# Shaping a helical minibinder for Pseudomonas prophage PssSM-02

A tryptophan, with an aspartate about one helical turn away on either side, marks a site that mixes hydrophobic and charged residues on the target, a protein from Pseudomonas prophage PssSM-02. Nothing here is measured: structures and binding outcomes alike are computed.

Target sequence: MGQRQTQILKHDLKAVAEDLKWASVDLVQIAERLRGTENESDAWAILRIVGVLINGEDRLSKYAAEVKSGRIARSKA

Starting binder, 72 residues: SLRRLERFSERFERALDAGDLEEAQRMALRVQEAAIDLKAEQGAPEEEVEFARSVLERRYRRLGLKPERRAQ

A model of the two together, with the target as the first chain:
Amino acid sequence: MGQRQTQILKHDLKAVAEDLKWASVDLVQIAERLRGTENESDAWAILRIVGVLINGEDRLSKYAAEVKSGRIARSKA
Amino acid sequence: SLRRLERFSERFERALDAGDLEEAQRMALRVQEAAIDLKAEQGAPEEEVEFARSVLERRYRRLGLKPERRAQ
Repeated sequence: MGQRQTQILKHDLKAVAEDLKWASVDLVQIAERLRGTENESDAWAILRIVGVLINGEDRLSKYAAEVKSGRIARSKA
Repeated sequence: SLRRLERFSERFERALDAGDLEEAQRMALRVQEAAIDLKAEQGAPEEEVEFARSVLERRYRRLGLKPERRAQ
């Protein structure tokens, strides 16, 4: 992976991680409005997804650091 | 849209587990798209929703990705 392409990938991973942080904030606010209503099961589903996004944000930040080192390439399934 | 949010977040996790960072970025943008749709369904002001969509569209273009189209 070229030097310029590596920098673009690292920047994009960090930007996506930050976007997920803001999406998580919005989703928590929605879940708060649904708590204690007949749609409480939706609130729980949303909060579970928020947990996935928070973990993913952290993982993306780790990958961004590894891209800088040049160790990250496409992995197989 | 909660179904879509759940589906895309699952694919996001699988992409991260596989180390497929391009797919993970793509799924993260789809998650954001689904989150905006859910926000609109919950009664958020139209102008707030439209602003969020415009920001997301610029992110798609910067990454060279295509948003999922939803015809009305």

At the start, binder helices 1 and 2 cover the target's hydrophobic residues, while helix 3 faces target D12 and D19. Each step mutates the incumbent, the best design so far, and is judged against it. Only improvements carry forward.

## L2F + S9G + E22D

Which direction does predicted binding move with L2F + S9G + E22D? Nowhere; it stays about flat, and the starting design remains the incumbent. In binder helix 1, F2 rests against target D42 as leucine did, and G9, like serine, only grazes target I49 and V52. Binder D22 brushes target S75. Elsewhere, binder L38 loses its contacts with target I30 and I46, at no evident net cost.

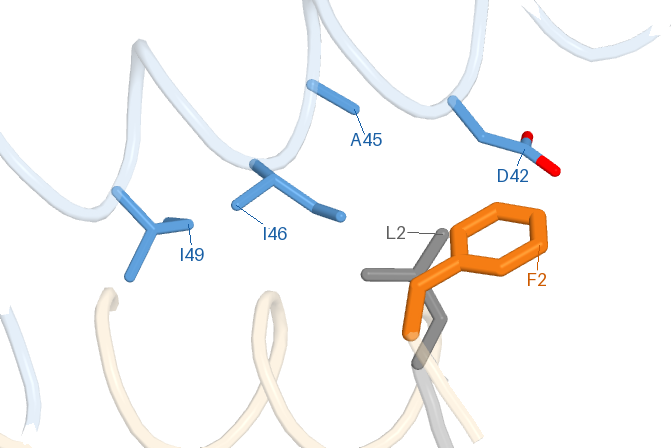
Binder L2F, with the old side chain in gray, the new one in orange, and target D42, A45, I46 and I49 in blue. In every panel, a dashed line is a polar contact in that particular model; the description keeps to bonds found in a majority of the models.

## A28I + R62S

What does A28I + R62S do to the binder's predicted affinity? Lowers it. In binder helix 2, I28 keeps alanine's contact with target L20 and adds V16. In helix 3, however, S62 gives up arginine's salt bridge to target D12 and hydrogen bond to H11. Losing that charge pair is a likely cost, though the branched isoleucine may also fit poorly.

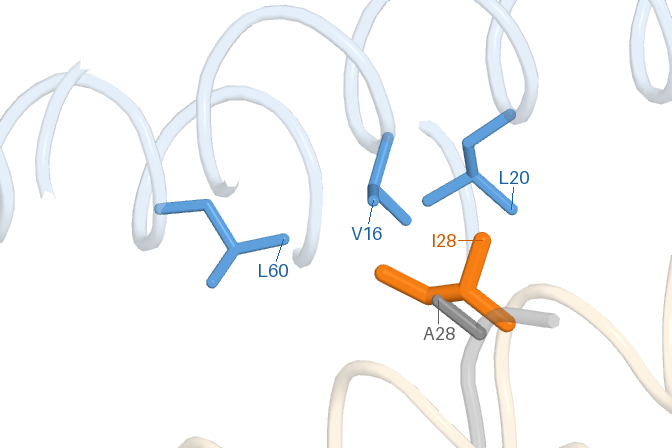
Binder A28I beside target V16, L20 and L60.

## Q25M + V55R

Does Q25M + V55R strengthen modelled binding? Yes, and both mutations enter the incumbent. In binder helix 2, M25 keeps glutamine's contacts with target L13 and V16 and adds D12. Its flexible, nonpolar chain plausibly suits this largely hydrophobic patch. In helix 3, R55 forms a salt bridge to target D19, where valine made no lasting contact. Either mutation, or both, could supply the gain.

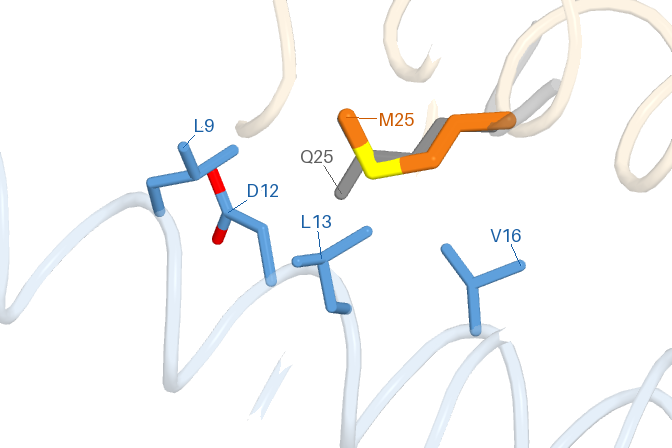
Binder Q25M among target L9, D12, L13 and V16.

## Q32W + Q42R + A44G

Which way does computed binding move with Q32W + Q42R + A44G? Upward, so all three join the incumbent. In binder helix 2, the broad ring of W32 covers target A23 as well as D19, which glutamine already touched. Binder R42 trades contact with target I30 for L34 and a salt bridge to D42. Loop position 44 stays off the target. Added burial and charge pairing may both help, although the binder's R55 salt bridge is no longer steady.

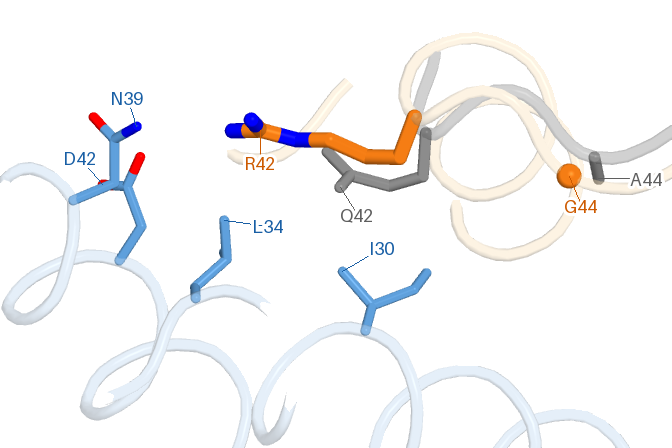
Binder Q42R + A44G, shown with target I30, L34, N39 and D42.

## E6Q + R26G + R59V

What does E6Q + R26G + R59V do to expected affinity? Lowers it sharply. Binder R59, in helix 3, lies against target A15 and pairs with D19, whereas the short, neutral valine hardly reaches D19. Binder Q6 still touches target I49, and position 26 makes no lasting contact either way. The lost salt bridge is the leading suspect, but glycine could also loosen helix 2.

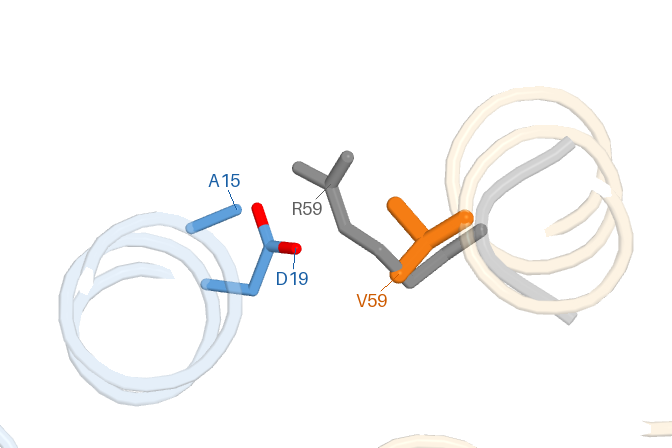
Binder R59V opposite target A15 and D19.

## K39L + A71S

Does K39L + A71S strengthen binding? No, it is predicted to get weaker. Binder K39, in helix 2, lies against target D26 and forms a salt bridge with it. Leucine touches target I30 instead and cannot complement the acid. Binder loop position 71 stays clear of the target, so the lysine's loss is the likelier cause.

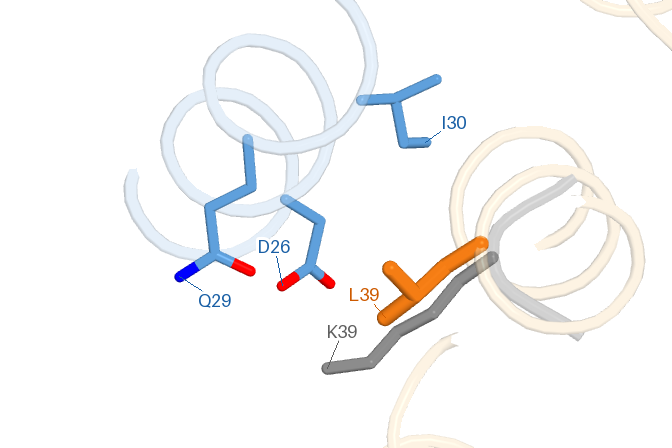
Binder K39L near target D26, Q29 and I30.

## D17H + E23W + L29W

Which direction does modelled binding take with D17H + E23W + L29W? Downward. In binder helix 1, D17 pairs with target R59, which histidine merely brushes. Neither new tryptophan in helix 2 settles onto the target, and binder L29's faint contacts with target V16 and D19 disappear. The design seems to surrender a salt bridge for bulk that finds no partner.

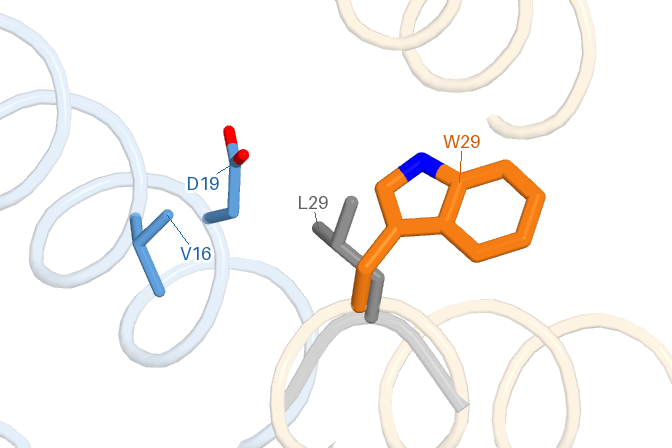
Binder L29W, shown with target V16 and D19.

## F8H + K39L

What does F8H + K39L do to computed affinity? Lowers it greatly. Binder position 39 again swaps its salt bridge to target D26 for contact with I30. Position 8 has no steady target contact, yet binder E6 lets go of target I49, and binder L16 loses a backbone hydrogen bond to target R59. The drop exceeds that with K39L + A71S, suggesting that F8 helps hold helix 1 in place.

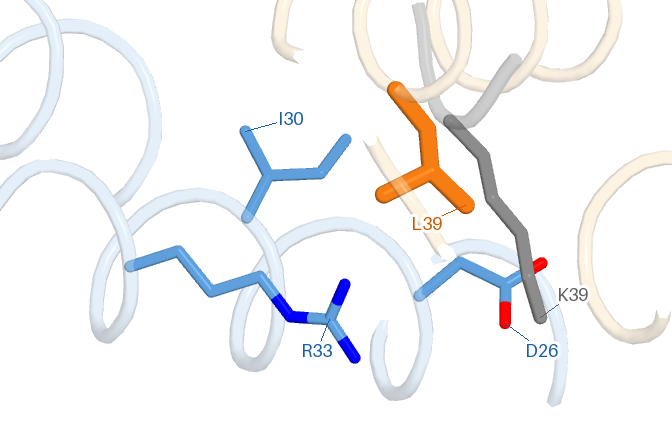
Binder K39L beside target D26, I30 and R33.

## E6M + L16W + A35Y

Does E6M + L16W + A35Y tighten predicted binding? No, it weakens it. Binder M6 still touches target I49. In the same helix, W16 keeps leucine's packing against target R59, L60 and Y63 but loses the backbone hydrogen bonds to R59 and Y63. In helix 2, Y35 extends beyond alanine's contact with target L27 to A23 and D26, hydrogen-bonding to the latter. Meanwhile binder F12 parts from target L20, L53 and L60, so the larger rings may be propping the interface open.

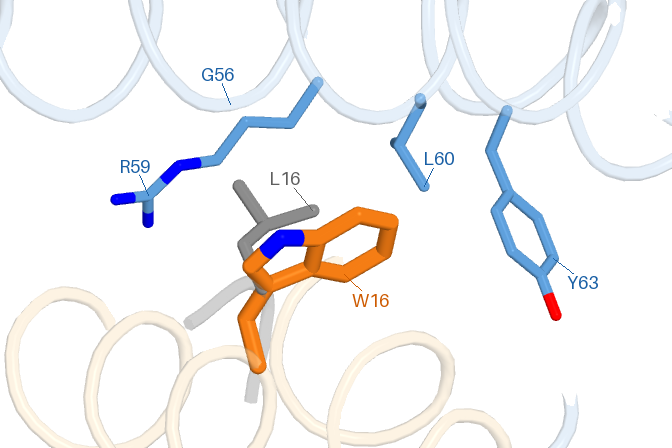
Binder L16W with target G56, R59, L60 and Y63.

## E13R + M25A + L63F

Which way is binding expected to move with E13R + M25A + L63F? Downward. Binder M25 spans target D12, L13 and V16, while alanine only skims V16. Binder R13 retains contact with target V52, and F63 in helix 3 adds target V16 to its D12 contact. Binder L16 also separates from target Y63. Uncovering the patch beneath methionine is a plausible cause, though the other mutations may contribute.

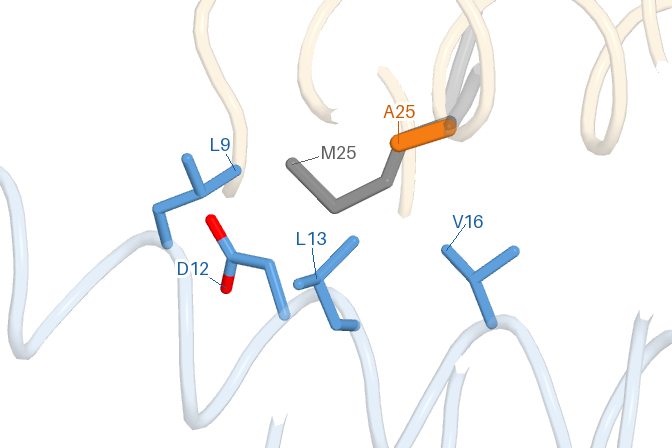
Binder M25A facing target L9, D12, L13 and V16.

## D20W + L21F + A28F

What does D20W + L21F + A28F do to modelled affinity? Reduces it. Binder loop position 20 finds no steady partner before or after. In helix 2, F21 keeps target Y63 but exchanges L13 for L60, and F28 spreads from target L20 onto V16, D19 and A23. Binder F12 and L16 lose target L60 and Y63, respectively. The new rings may therefore displace packing that already fits.

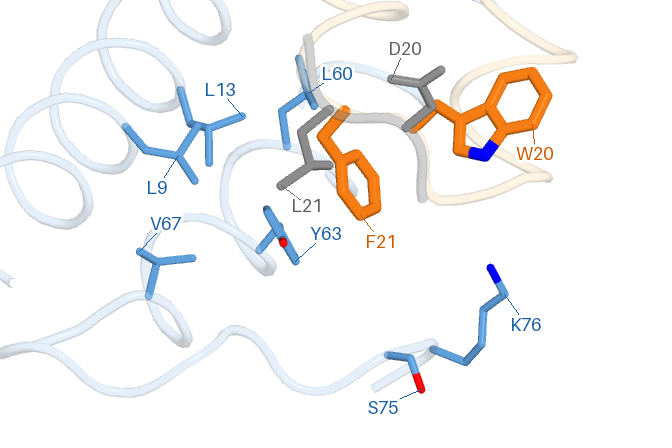
Binder D20W + L21F, with target residues including L13, L60, Y63 and S75.

## L29K + R62V

Does L29K + R62V strengthen computed binding? No, it becomes far weaker. The binder shifts on the target, and V62 loses arginine's salt bridge to target D12. Binder K29 lacks leucine's light contacts with target V16 and D19, and binder R59 slips off target A15. Together with the R62S step, this suggests that R62 anchors helix 3, although neither replacement is tested alone.

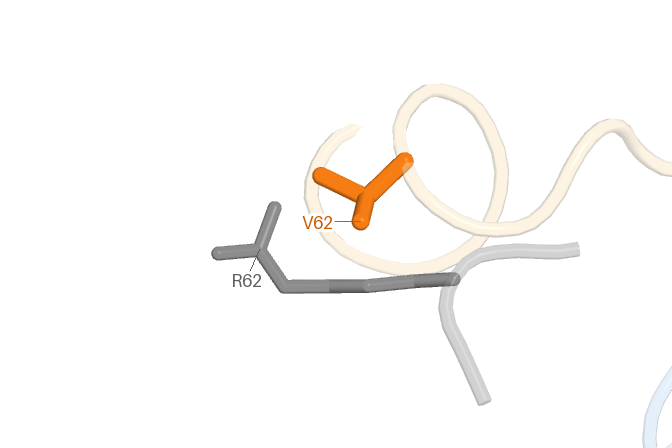
Binder R62V, with the old binder laid onto the new pose and no target residue close enough to draw.

## M25Q + W32Q

Which direction does predicted binding move with M25Q + W32Q? Downward. With the starting glutamines back in helix 2, binder position 25 retains only target L13, and position 32 only target D19. Binder R55 regains its salt bridge to target D19 without making up the difference. This supports the value of M25 and W32 as a pair, probably through nonpolar coverage, but leaves their shares unknown.

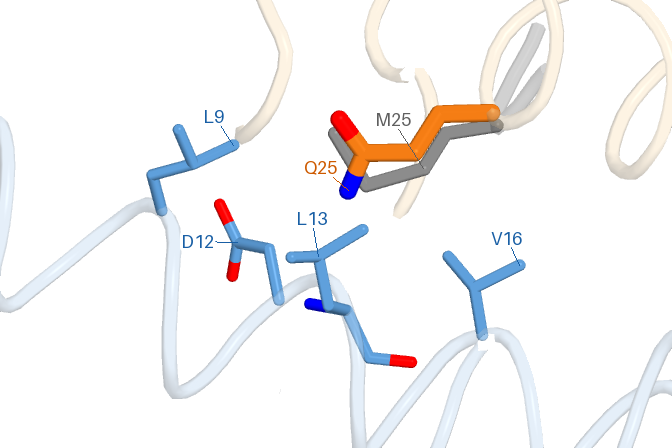
Binder M25Q near target L9, D12, L13 and V16.

## D17W + W32Y + R42I

What does D17W + W32Y + R42I do to expected affinity? Lowers it. Binder W17 loses aspartate's salt bridge to target R59. Binder I42 leaves target L34 and D42 for I30 and R33, making a backbone hydrogen bond to R33. Binder Y32 preserves tryptophan's contacts and adds target W22. The pairing of binder R62 with target D12 also lapses, so lost charge pairs may outweigh the new packing.

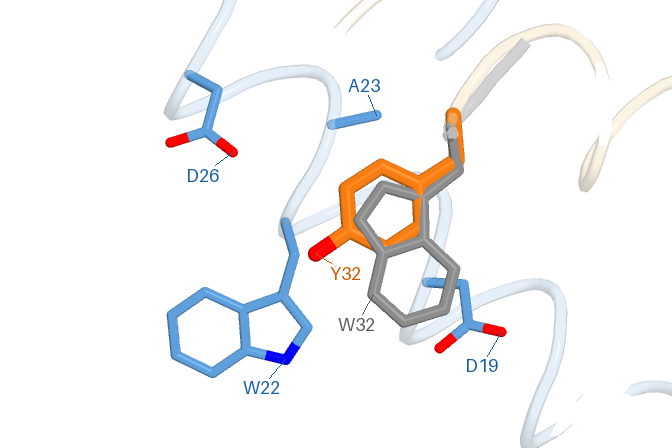
Binder W32Y alongside target D19, W22, A23 and D26.

## D20P + R42V

Does D20P + R42V strengthen binding? No, it is predicted to stay about the same, and the incumbent stands. Binder P20 brushes target K76 from the loop, where aspartate had no steady partner. Binder V42 gives up target L34 and the D42 salt bridge to rest against I30. That bridge appears dispensable, perhaps because hydrophobic contact or the proline compensates.

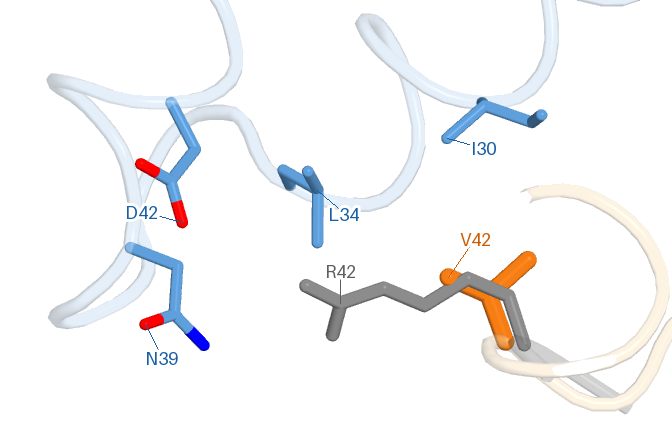
Binder R42V with target I30, L34, N39 and D42.

## R42T + L63H

Which way does computed binding move with R42T + L63H? Downward. Binder T42 exchanges target L34 and D42 for contact with I30 and a hydrogen bond to R33. Binder H63 keeps leucine's contact with target D12 and adds a hydrogen bond to it. The contacts alone do not explain the decline, since the previous step tolerates losing the same salt bridge.

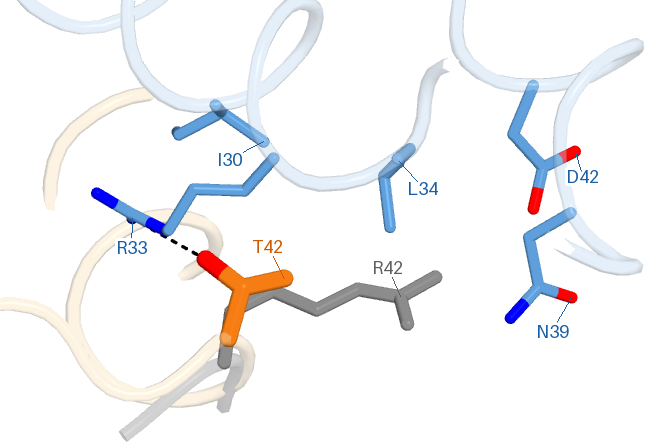
Binder R42T amid target I30, R33, L34, N39 and D42.

## W32R + K39A + E50P

What does W32R + K39A + E50P do to predicted affinity? Lowers it. Binder R32 keeps target D19 and A23, adds W22 and pairs with D26, while A39 loses its own bridge to target D26 and scarcely reaches I30. Binder F12 also loses target L53. Position 50 makes no steady contact, but proline may distort helix 3. The relocated salt bridge seemingly cannot offset the combined changes.

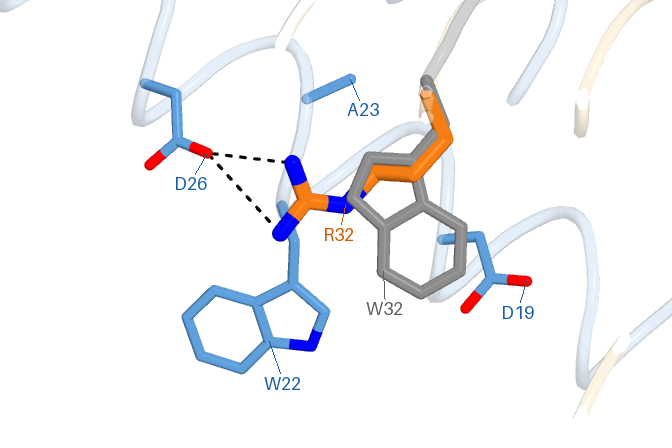
Binder W32R beside target D19, W22, A23 and D26.

## What this target wants from a binder

The design with the best predicted binding carries Q25M + Q32W + Q42R + A44G + V55R, and its interface is modelled with confidence.

Final sequence: SLRRLERFSERFERALDAGDLEEAMRMALRVWEAAIDLKAERGGPEEEVEFARSRLERRYRRLGLKPERRAQ

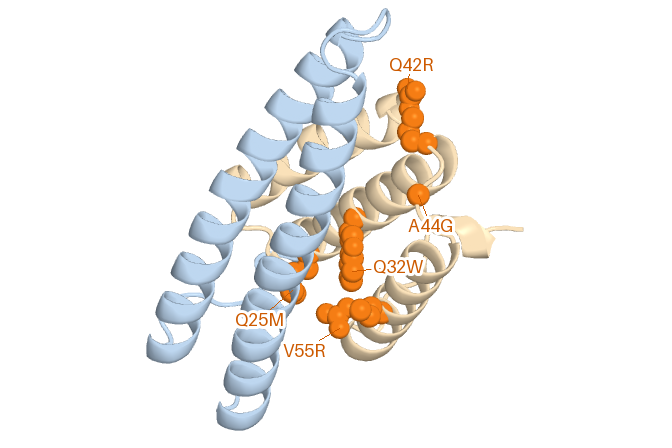
The whole final complex, with the target in pale blue, the binder in pale orange and side chains that differ from the start as orange spheres.

The predictions favor a closely fitted hydrophobic center. Binder F12, L16 and L21 together cover target L13, L20, L53, L60 and Y63, while binder L5, V31 and L38 extend the packing along the site. A long nonpolar side chain at binder position 25 and a broad aromatic at 32 are favored together, and alanine appears sufficient at 28 and 35.

Around that center, they favor complementary charges: binder R62, R59 and K39 against target D12, D19 and D26, respectively, and binder D17 against target R59. Every step that replaces one of these four lowers predicted binding, though always alongside other mutations. Binder position 42 seems more forgiving, accepting arginine or valine.

The predictions discourage removing those four charges, crowding positions 16, 21, 28 or 35 with large rings, and putting proline inside a helix. Extra contacts at a mutated position are no assurance of a gain, especially when neighboring residues lose theirs.